Mutations in a nanobody designed against the C-terminal domain of JetD

The target is the C-terminal domain-containing Wadjet protein JetD from Pseudomonadota: MGVRDGVKYAKCIYWGDLDTHGFAILHRARSYLPSLQSVLMDEDTLLRHKALWVDEKEQHPAAELTLLTEAEQEVYQGLKRQRWGQNVRLEQERIAWDAAQSTLQRLAVPV

The starting binder is a nanobody of 113 residues: QVQLVESGGGLVQPGRSLRLSCAASGYDISTKAMAWYRQAPGKQRELVASIYSRGNTNYADSVKGRFTISRDNGKNTVYLQMNSLKPEDTAVYYCNVPATNYWGQGTQVTVSS

This is the structural model for those sequences.
Amino acid sequence: MGVRDGVKYAKCIYWGDLDTHGFAILHRARSYLPSLQSVLMDEDTLLRHKALWVDEKEQHPAAELTLLTEAEQEVYQGLKRQRWGQNVRLEQERIAWDAAQSTLQRLAVPV
Amino acid sequence: QVQLVESGGGLVQPGRSLRLSCAASGYDISTKAMAWYRQAPGKQRELVASIYSRGNTNYADSVKGRFTISRDNGKNTVYLQMNSLKPEDTAVYYCNVPATNYWGQGTQVTVSS
Repeated sequence: MGVRDGVKYAKCIYWGDLDTHGFAILHRARSYLPSLQSVLMDEDTLLRHKALWVDEKEQHPAAELTLLTEAEQEVYQGLKRQRWGQNVRLEQERIAWDAAQSTLQRLAVPV
Repeated sequence: QVQLVESGGGLVQPGRSLRLSCAASGYDISTKAMAWYRQAPGKQRELVASIYSRGNTNYADSVKGRFTISRDNGKNTVYLQMNSLKPEDTAVYYCNVPATNYWGQGTQVTVSS
């Protein structure tokens, strides 16, 4: 994607599982789509859905994913360091649609 | 206003080295990830290297062991040291702030006999 004055870029959104592999996929996807924005992969989303948590069988091995934002990296590091429990995972498909819909509508507004 | 300005590109022979710089203004890079991408004619843009705010790095397989990304937060600048250059490294190299639309204008690197 080249740089152009006065041209709006299409907003690209990634909504994956809230686990270490989900962030690894975000990191890799951002290598192709540098402006890619994550949705519902933040700490607030994780903590609001504790009843839906499951285990991630095997965490992603990287100590750090360099294409994550500071906020995304803090969640990734929290998962890696077992801050919220052993190998916590929240599958994106378990998140209530009304919560997902309001977030997606907010992100679809052009900036 | 955010600006990223790349420099250091040029024409070099295979096996030689170049050092690219990306000077940022209007944006403090000291707490942010920074990345270098490249795009050869007719090809998709690809990640070359990235560096996290705390200094951890990541590299494309094609450049591992030859390229080194680094940062000098005091100068608000990111570097790409490119050693053992190959014709396949010929591309326009761009500096980027991940998860933003902040890009430099690009600097041409041409590796040819």

The site has two parts. On one, target R30 and S31 lie in a helix that leads into the loop P34 to Q37, met by the binder's CDR3 and framework residues Y37, R45, L47 and W103. On the other, the target loop E64 to T69 leads into a helix bearing E70 and Q73, met mainly by CDR2. Numbering is sequential along each chain and follows no antibody scheme. All structures and changes in binding described here come from computation, not from laboratory measurement.

The first mutant changes A to Q at position 33, in CDR1, and the calculation shows no clear preference. The alanine only grazes target T66 and L68, whereas the glutamine packs on target T69 and hydrogen bonds to the backbone of E70. However, the binder shifts and gives up framework contacts with target R30, S31 and P34, which may cancel the gain. The starting design is retained.

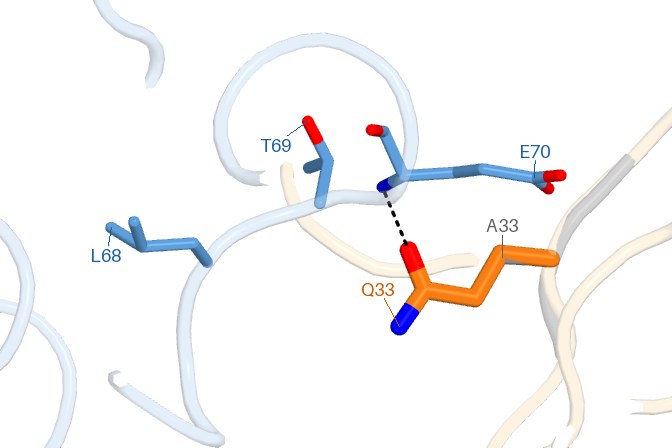
A33Q near target L68, T69 and E70, with the old binder laid onto the new pose, the old side chain gray, the new one orange and target residues blue. The close-ups each come from a single predicted structure, whose polar contacts are dashed; the text goes by what most predictions agree on, which may be fewer bonds.

Changing S to P at position 50, in CDR2, and N to Q at position 96, in CDR3, is predicted to diminish binding. The serine hydrogen bonds to target T66 and packs on L67, while the asparagine hardly reaches target P34. Proline lacks the hydroxyl and could distort the strand, but the mutant cannot be placed reliably on the target. It is discarded.

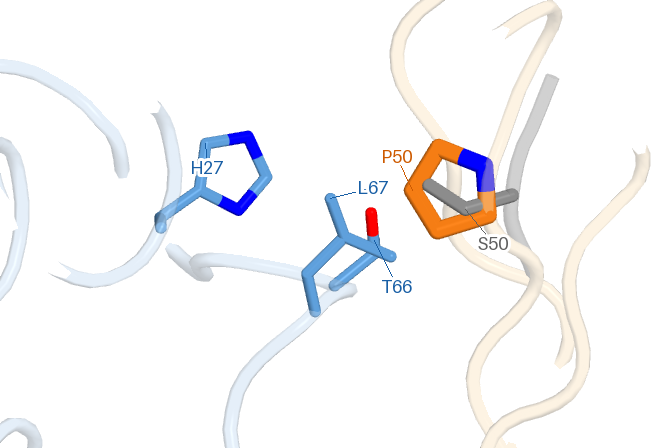
S50P laid onto the earlier pose, near target H27, T66 and L67.

The next mutant combines A to Q at position 33, S to F at position 53 and N to M at position 96, and is favored by the calculation. F53 packs on target E70 where the serine formed a hydrogen bond, and binder Y52 loses its hold on that glutamate. M96 packs on target P34, a good nonpolar match, while Q33 makes only glancing contact. Binder N101 also gains a hydrogen bond to target S35. The credit cannot be divided among the mutations, and all three enter the best design so far.

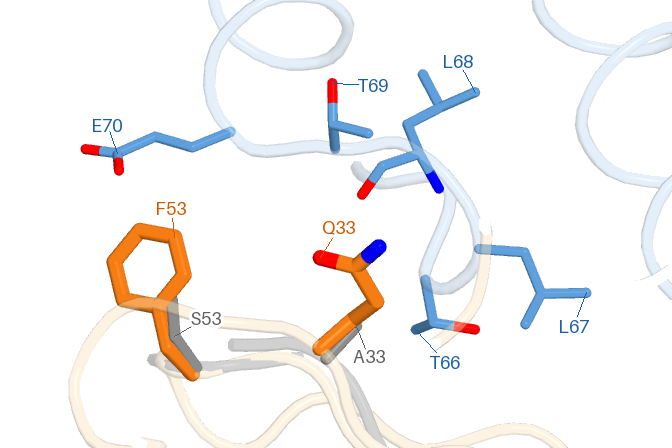
A33Q and S53F beside target T66 to E70.

S to A at position 50 with Y to F at position 52 is predicted to be tolerated. Alanine gives up the hydrogen bond to target T66, phenylalanine packs on target E64, T66 and Q73 as tyrosine does, and binder K32 gains a salt bridge with target E70. Neither hydroxyl appears indispensable here, but the pair offers no advantage and is not kept.

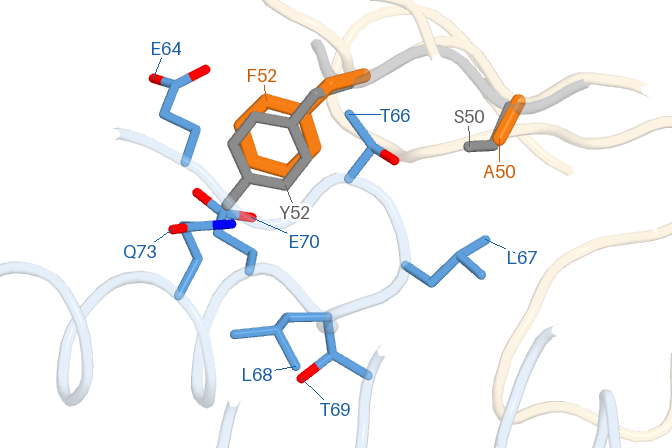
Y52F and S50A among target E64, T66, L67 and Q73.

The calculation disfavors a mutant with T to S at position 31, Y to R at position 52 and R to H at position 54. Beforehand, T31 lightly touches target E70, Y52 packs on target E64, T66 and Q73, and R54 forms a salt bridge with target E74. Mostly uncharged histidine would probably weaken that bridge, though no dependable pose is available to check this. The mutations are dropped.

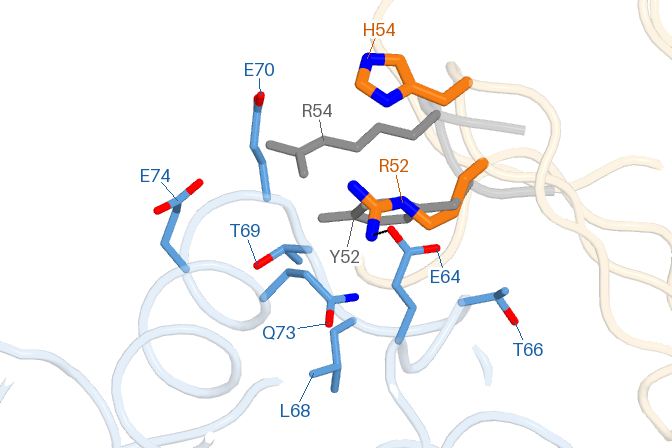
Y52R and R54H near target E64, T66, E70, Q73 and E74.

S to M at position 50 together with T to H at position 100, in CDR3, is predicted to be very damaging. Methionine cannot reproduce the serine's hydrogen bond to target T66 and needs more room, while T100 bonds to target S35 through its backbone. The new complex is too uncertain to assign blame, and neither mutation is kept.

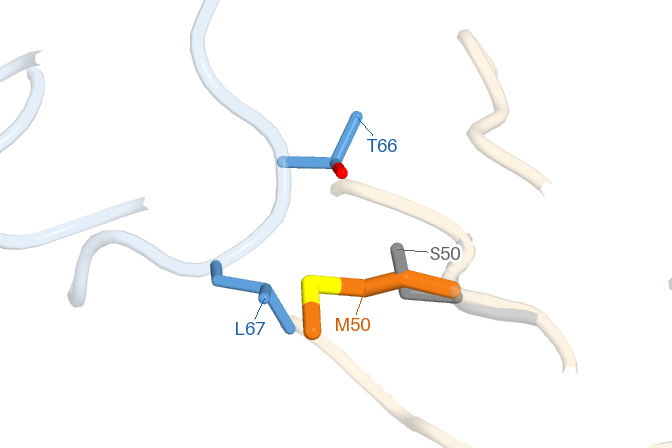
S50M laid onto the earlier pose, beside target T66 and L67.

Within CDR2, Y to M at position 52 and N to G at position 58 are together predicted to boost binding. Methionine packs on the same target residues as tyrosine, E64, T66 and Q73, and position 58 remains at the margin of target T66. Binder A99 loses a backbone hydrogen bond to target Q37. These contacts do not explain the gain, although a slimmer side chain at 52 may fit more easily. This becomes the best design so far.

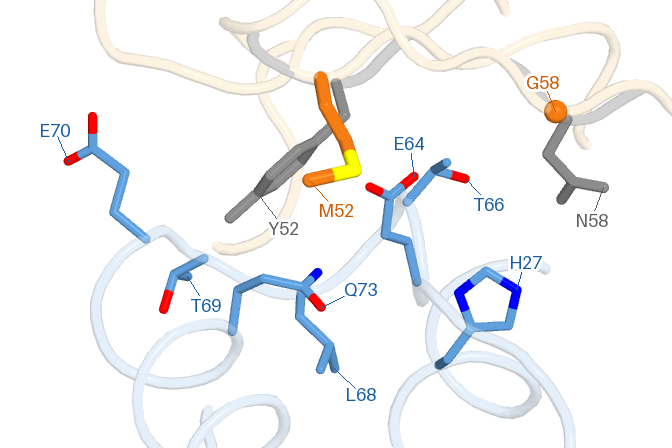
Y52M and N58G with target H27, E64, T66 and Q73.

A to L at position 99, in CDR3, is strongly disfavored by the calculation. The alanine forms a backbone-to-backbone hydrogen bond with target P34, and the leucine mutant has no trustworthy pose. Such a bond requires close approach of the two chains, which a bulkier side chain plausibly obstructs. Alanine stays.

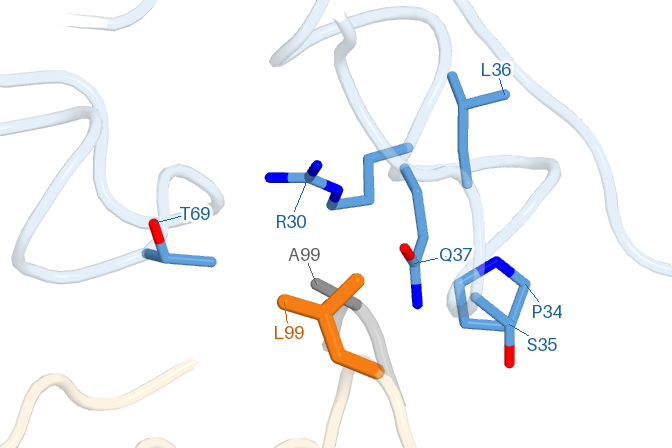
A99L beside target R30 and P34 to Q37.

G to S at position 58 leaves predicted binding essentially unchanged. Serine packs on target T66, which glycine only brushes, and binder P98 gains packing on target R30. The extra contact brings no evident benefit, so glycine remains.

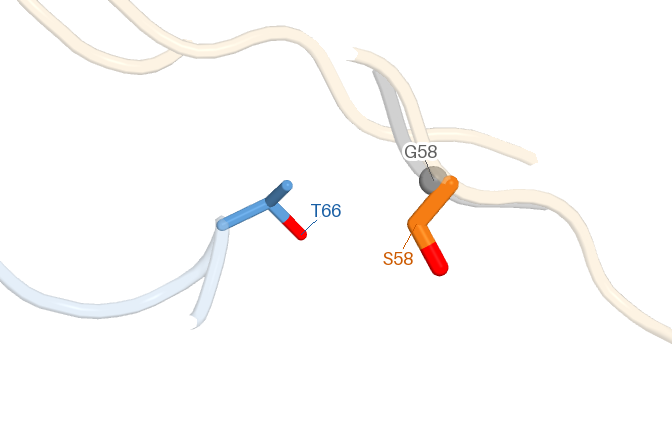
G58S next to target T66.

A mutant carrying Q to N at position 33, S to I at position 50 and M to L at position 96 is predicted to diminish binding sharply. It shortens the side chain skirting target T66 to E70, removes the hydroxyl that bonds to T66, and alters the residue packing on target P34. Branched isoleucine may crowd the target loop, but with no reliable pose the cause stays open. The mutant is set aside.

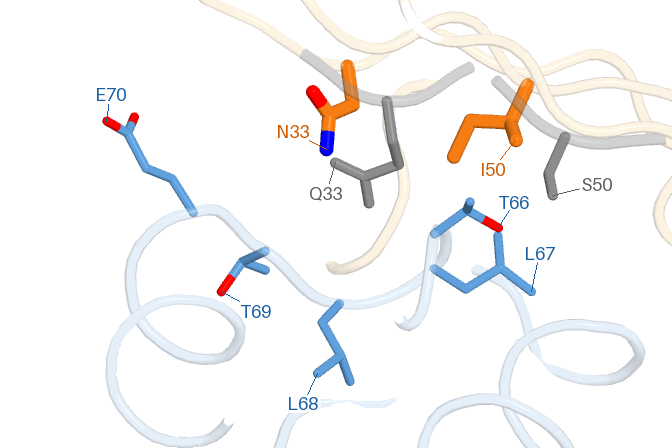
S50I and Q33N along target T66 to E70.

T to Y at position 100, made alone, is predicted to be highly damaging. The threonine's hydrogen bond to target S35 uses the backbone, which tyrosine also has, yet the mutant finds no convincing placement. The side chain may therefore matter indirectly, through the shape of CDR3. Threonine is retained.

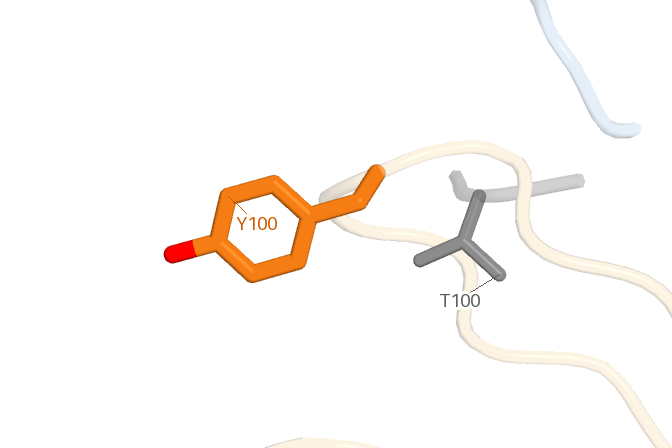
T100Y, with no target residue close enough to be drawn.

S to N at position 50 with P to V at position 98 is disfavored by the calculation. Asparagine hydrogen bonds to both the side chain and backbone of target T66 and packs on L67, and binder Q33 gains a bond to the backbone of target L68. Valine, however, only skims target L67, on which the proline packs. Losing that packing or the proline's rigidity may outweigh the added hydrogen bonds. The pair is not carried forward.

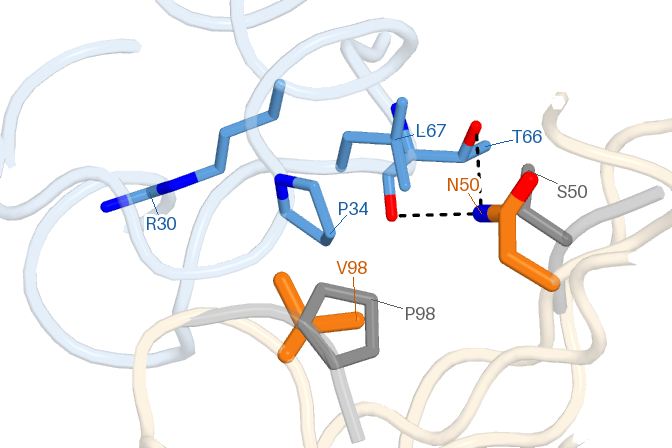
S50N and P98V with target R30, P34, T66 and L67.

M to N at position 52 is predicted to boost binding greatly. Methionine packs on target E64, T66 and Q73, whereas asparagine keeps the T66 packing and hydrogen bonds to E64, as binder N56 loses its own bond to that residue. A short amide suits the carboxylate and may let the binder settle closer, since its Q33 now packs on target L68 and T69. The gain comes despite binder R54 nearing the similarly charged target R81. This mutant is now the best design so far.

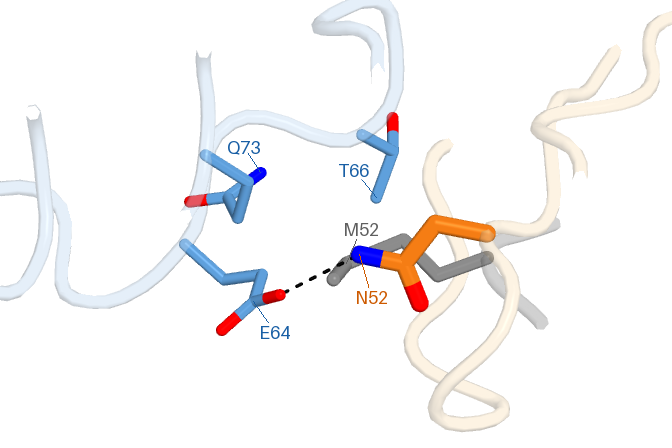
M52N with target E64, T66 and Q73.

The calculation strongly disfavors the combination of N to D at position 56, G to N at position 58 and N to R at position 101. N56 packs on target E64, so aspartate would probably be repelled there. G58 and N101 make only faint contact with target T66 and S35, respectively. The mutant's pose is too uncertain to test this explanation, and it is discarded.

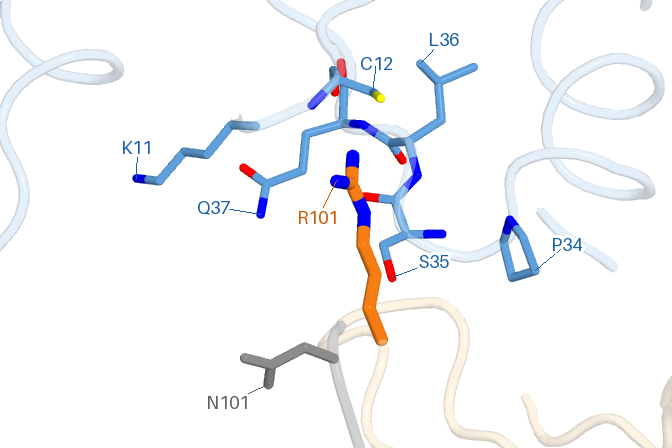
N101R laid onto the earlier pose, near target K11, C12 and P34 to Q37.

T to K at position 100 is predicted to diminish binding severely. The backbone hydrogen bond to target S35 disappears, and lysine makes no lasting contact in its place. Binder N101 packs on target S35 and N56 regains its bond to target E64, but Q33 leaves target L68, suggesting that the disturbance spreads beyond CDR3. The mutation is not kept.

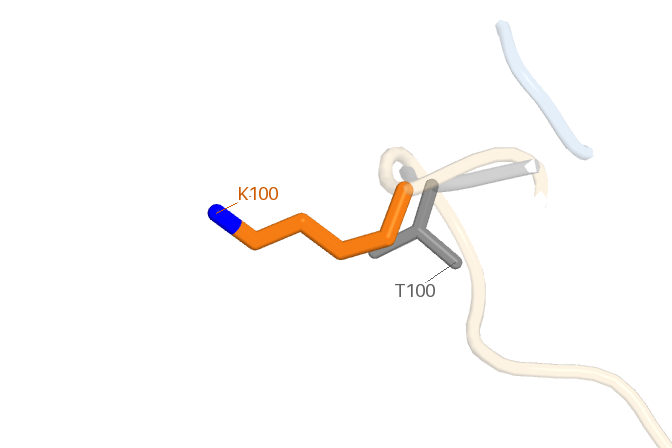
T100K, with no target residue within drawing range.

Q to K at position 33, S to Y at position 50 and P to M at position 98 are jointly predicted to be very damaging. The original residues all meet one target loop: Q33 packs on its L68 and T69, S50 bonds to its T66, and both S50 and P98 pack on its L67. Longer or bulkier replacements may not fit there, although no credible pose emerges. None is adopted.

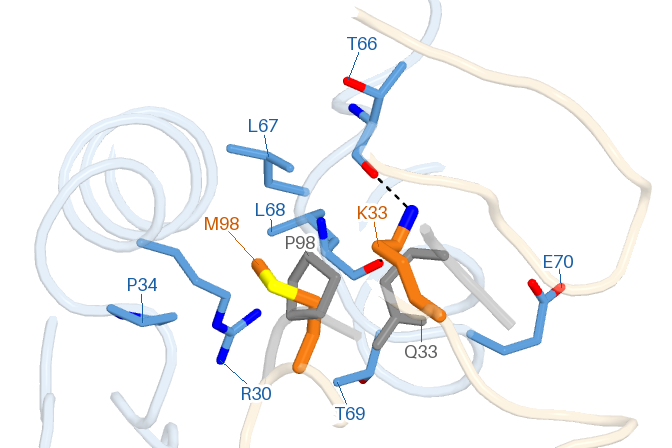
Q33K and P98M near target R30, P34 and T66 to E70.

T to N at position 100 is also strongly disfavored by the calculation, and its pose is unresolved. Asparagine is polar and close to threonine in size, so bulk and charge cannot account for every loss here. Threonine's branched side chain may hold the backbone in place for bonding to target S35, and it is retained.

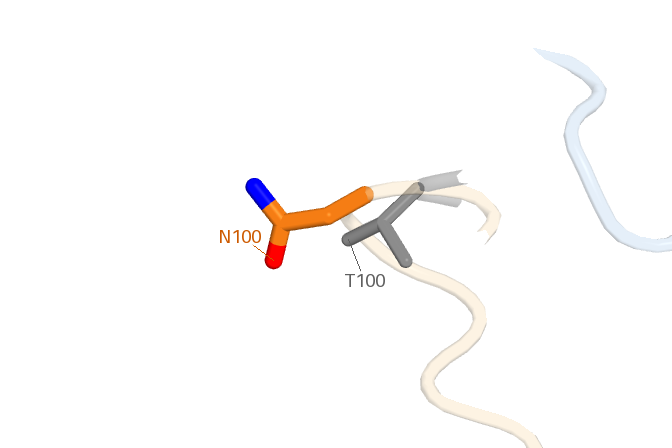
T100N laid onto the earlier pose, with no target residue near enough to be drawn.

The best design overall carries Q33, N52, F53, G58 and M96, and is predicted to bind far better than the starting design: QVQLVESGGGLVQPGRSLRLSCAASGYDISTKQMAWYRQAPGKQRELVASINFRGNTGYADSVKGRFTISRDNGKNTVYLQMNSLKPEDTAVYYCMVPATNYWGQGTQVTVSS

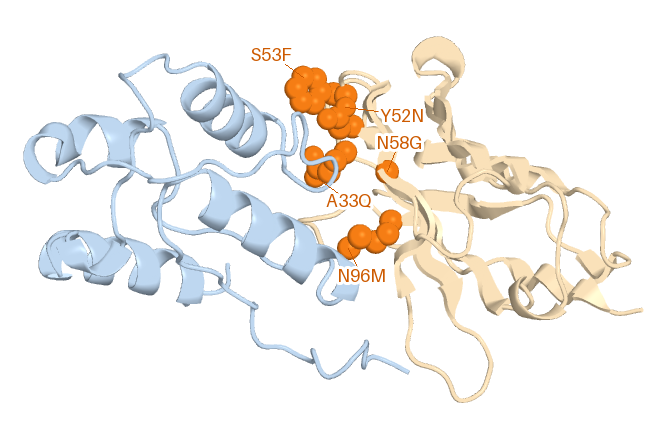
The final complex, with the target pale blue, the binder pale orange and side chains that differ from the start as orange spheres.

The predictions favor a binder that meets target E64 to T69 with compact, polar side chains. The clearest preference is for asparagine at position 52, bonding to target E64. Position 50 appears to need a small residue such as serine or alanine, as every mutant with something larger there is disfavored, though always alongside other mutations. Binder Q33 and F53 cover target L68 to E70, and R54 pairs with target E64 and E74, while position 58 accepts glycine or serine.

Around target P34, the predictions favor designs with nonpolar packing from binder M96 and framework Y37 and W103, and with a CDR3 that retains P98 against target L67 and A99 and T100 for backbone bonds to target P34 and S35. They argue most directly against enlarging A99 or replacing T100, and more tentatively against losing P98 or placing a negative charge beside target E64.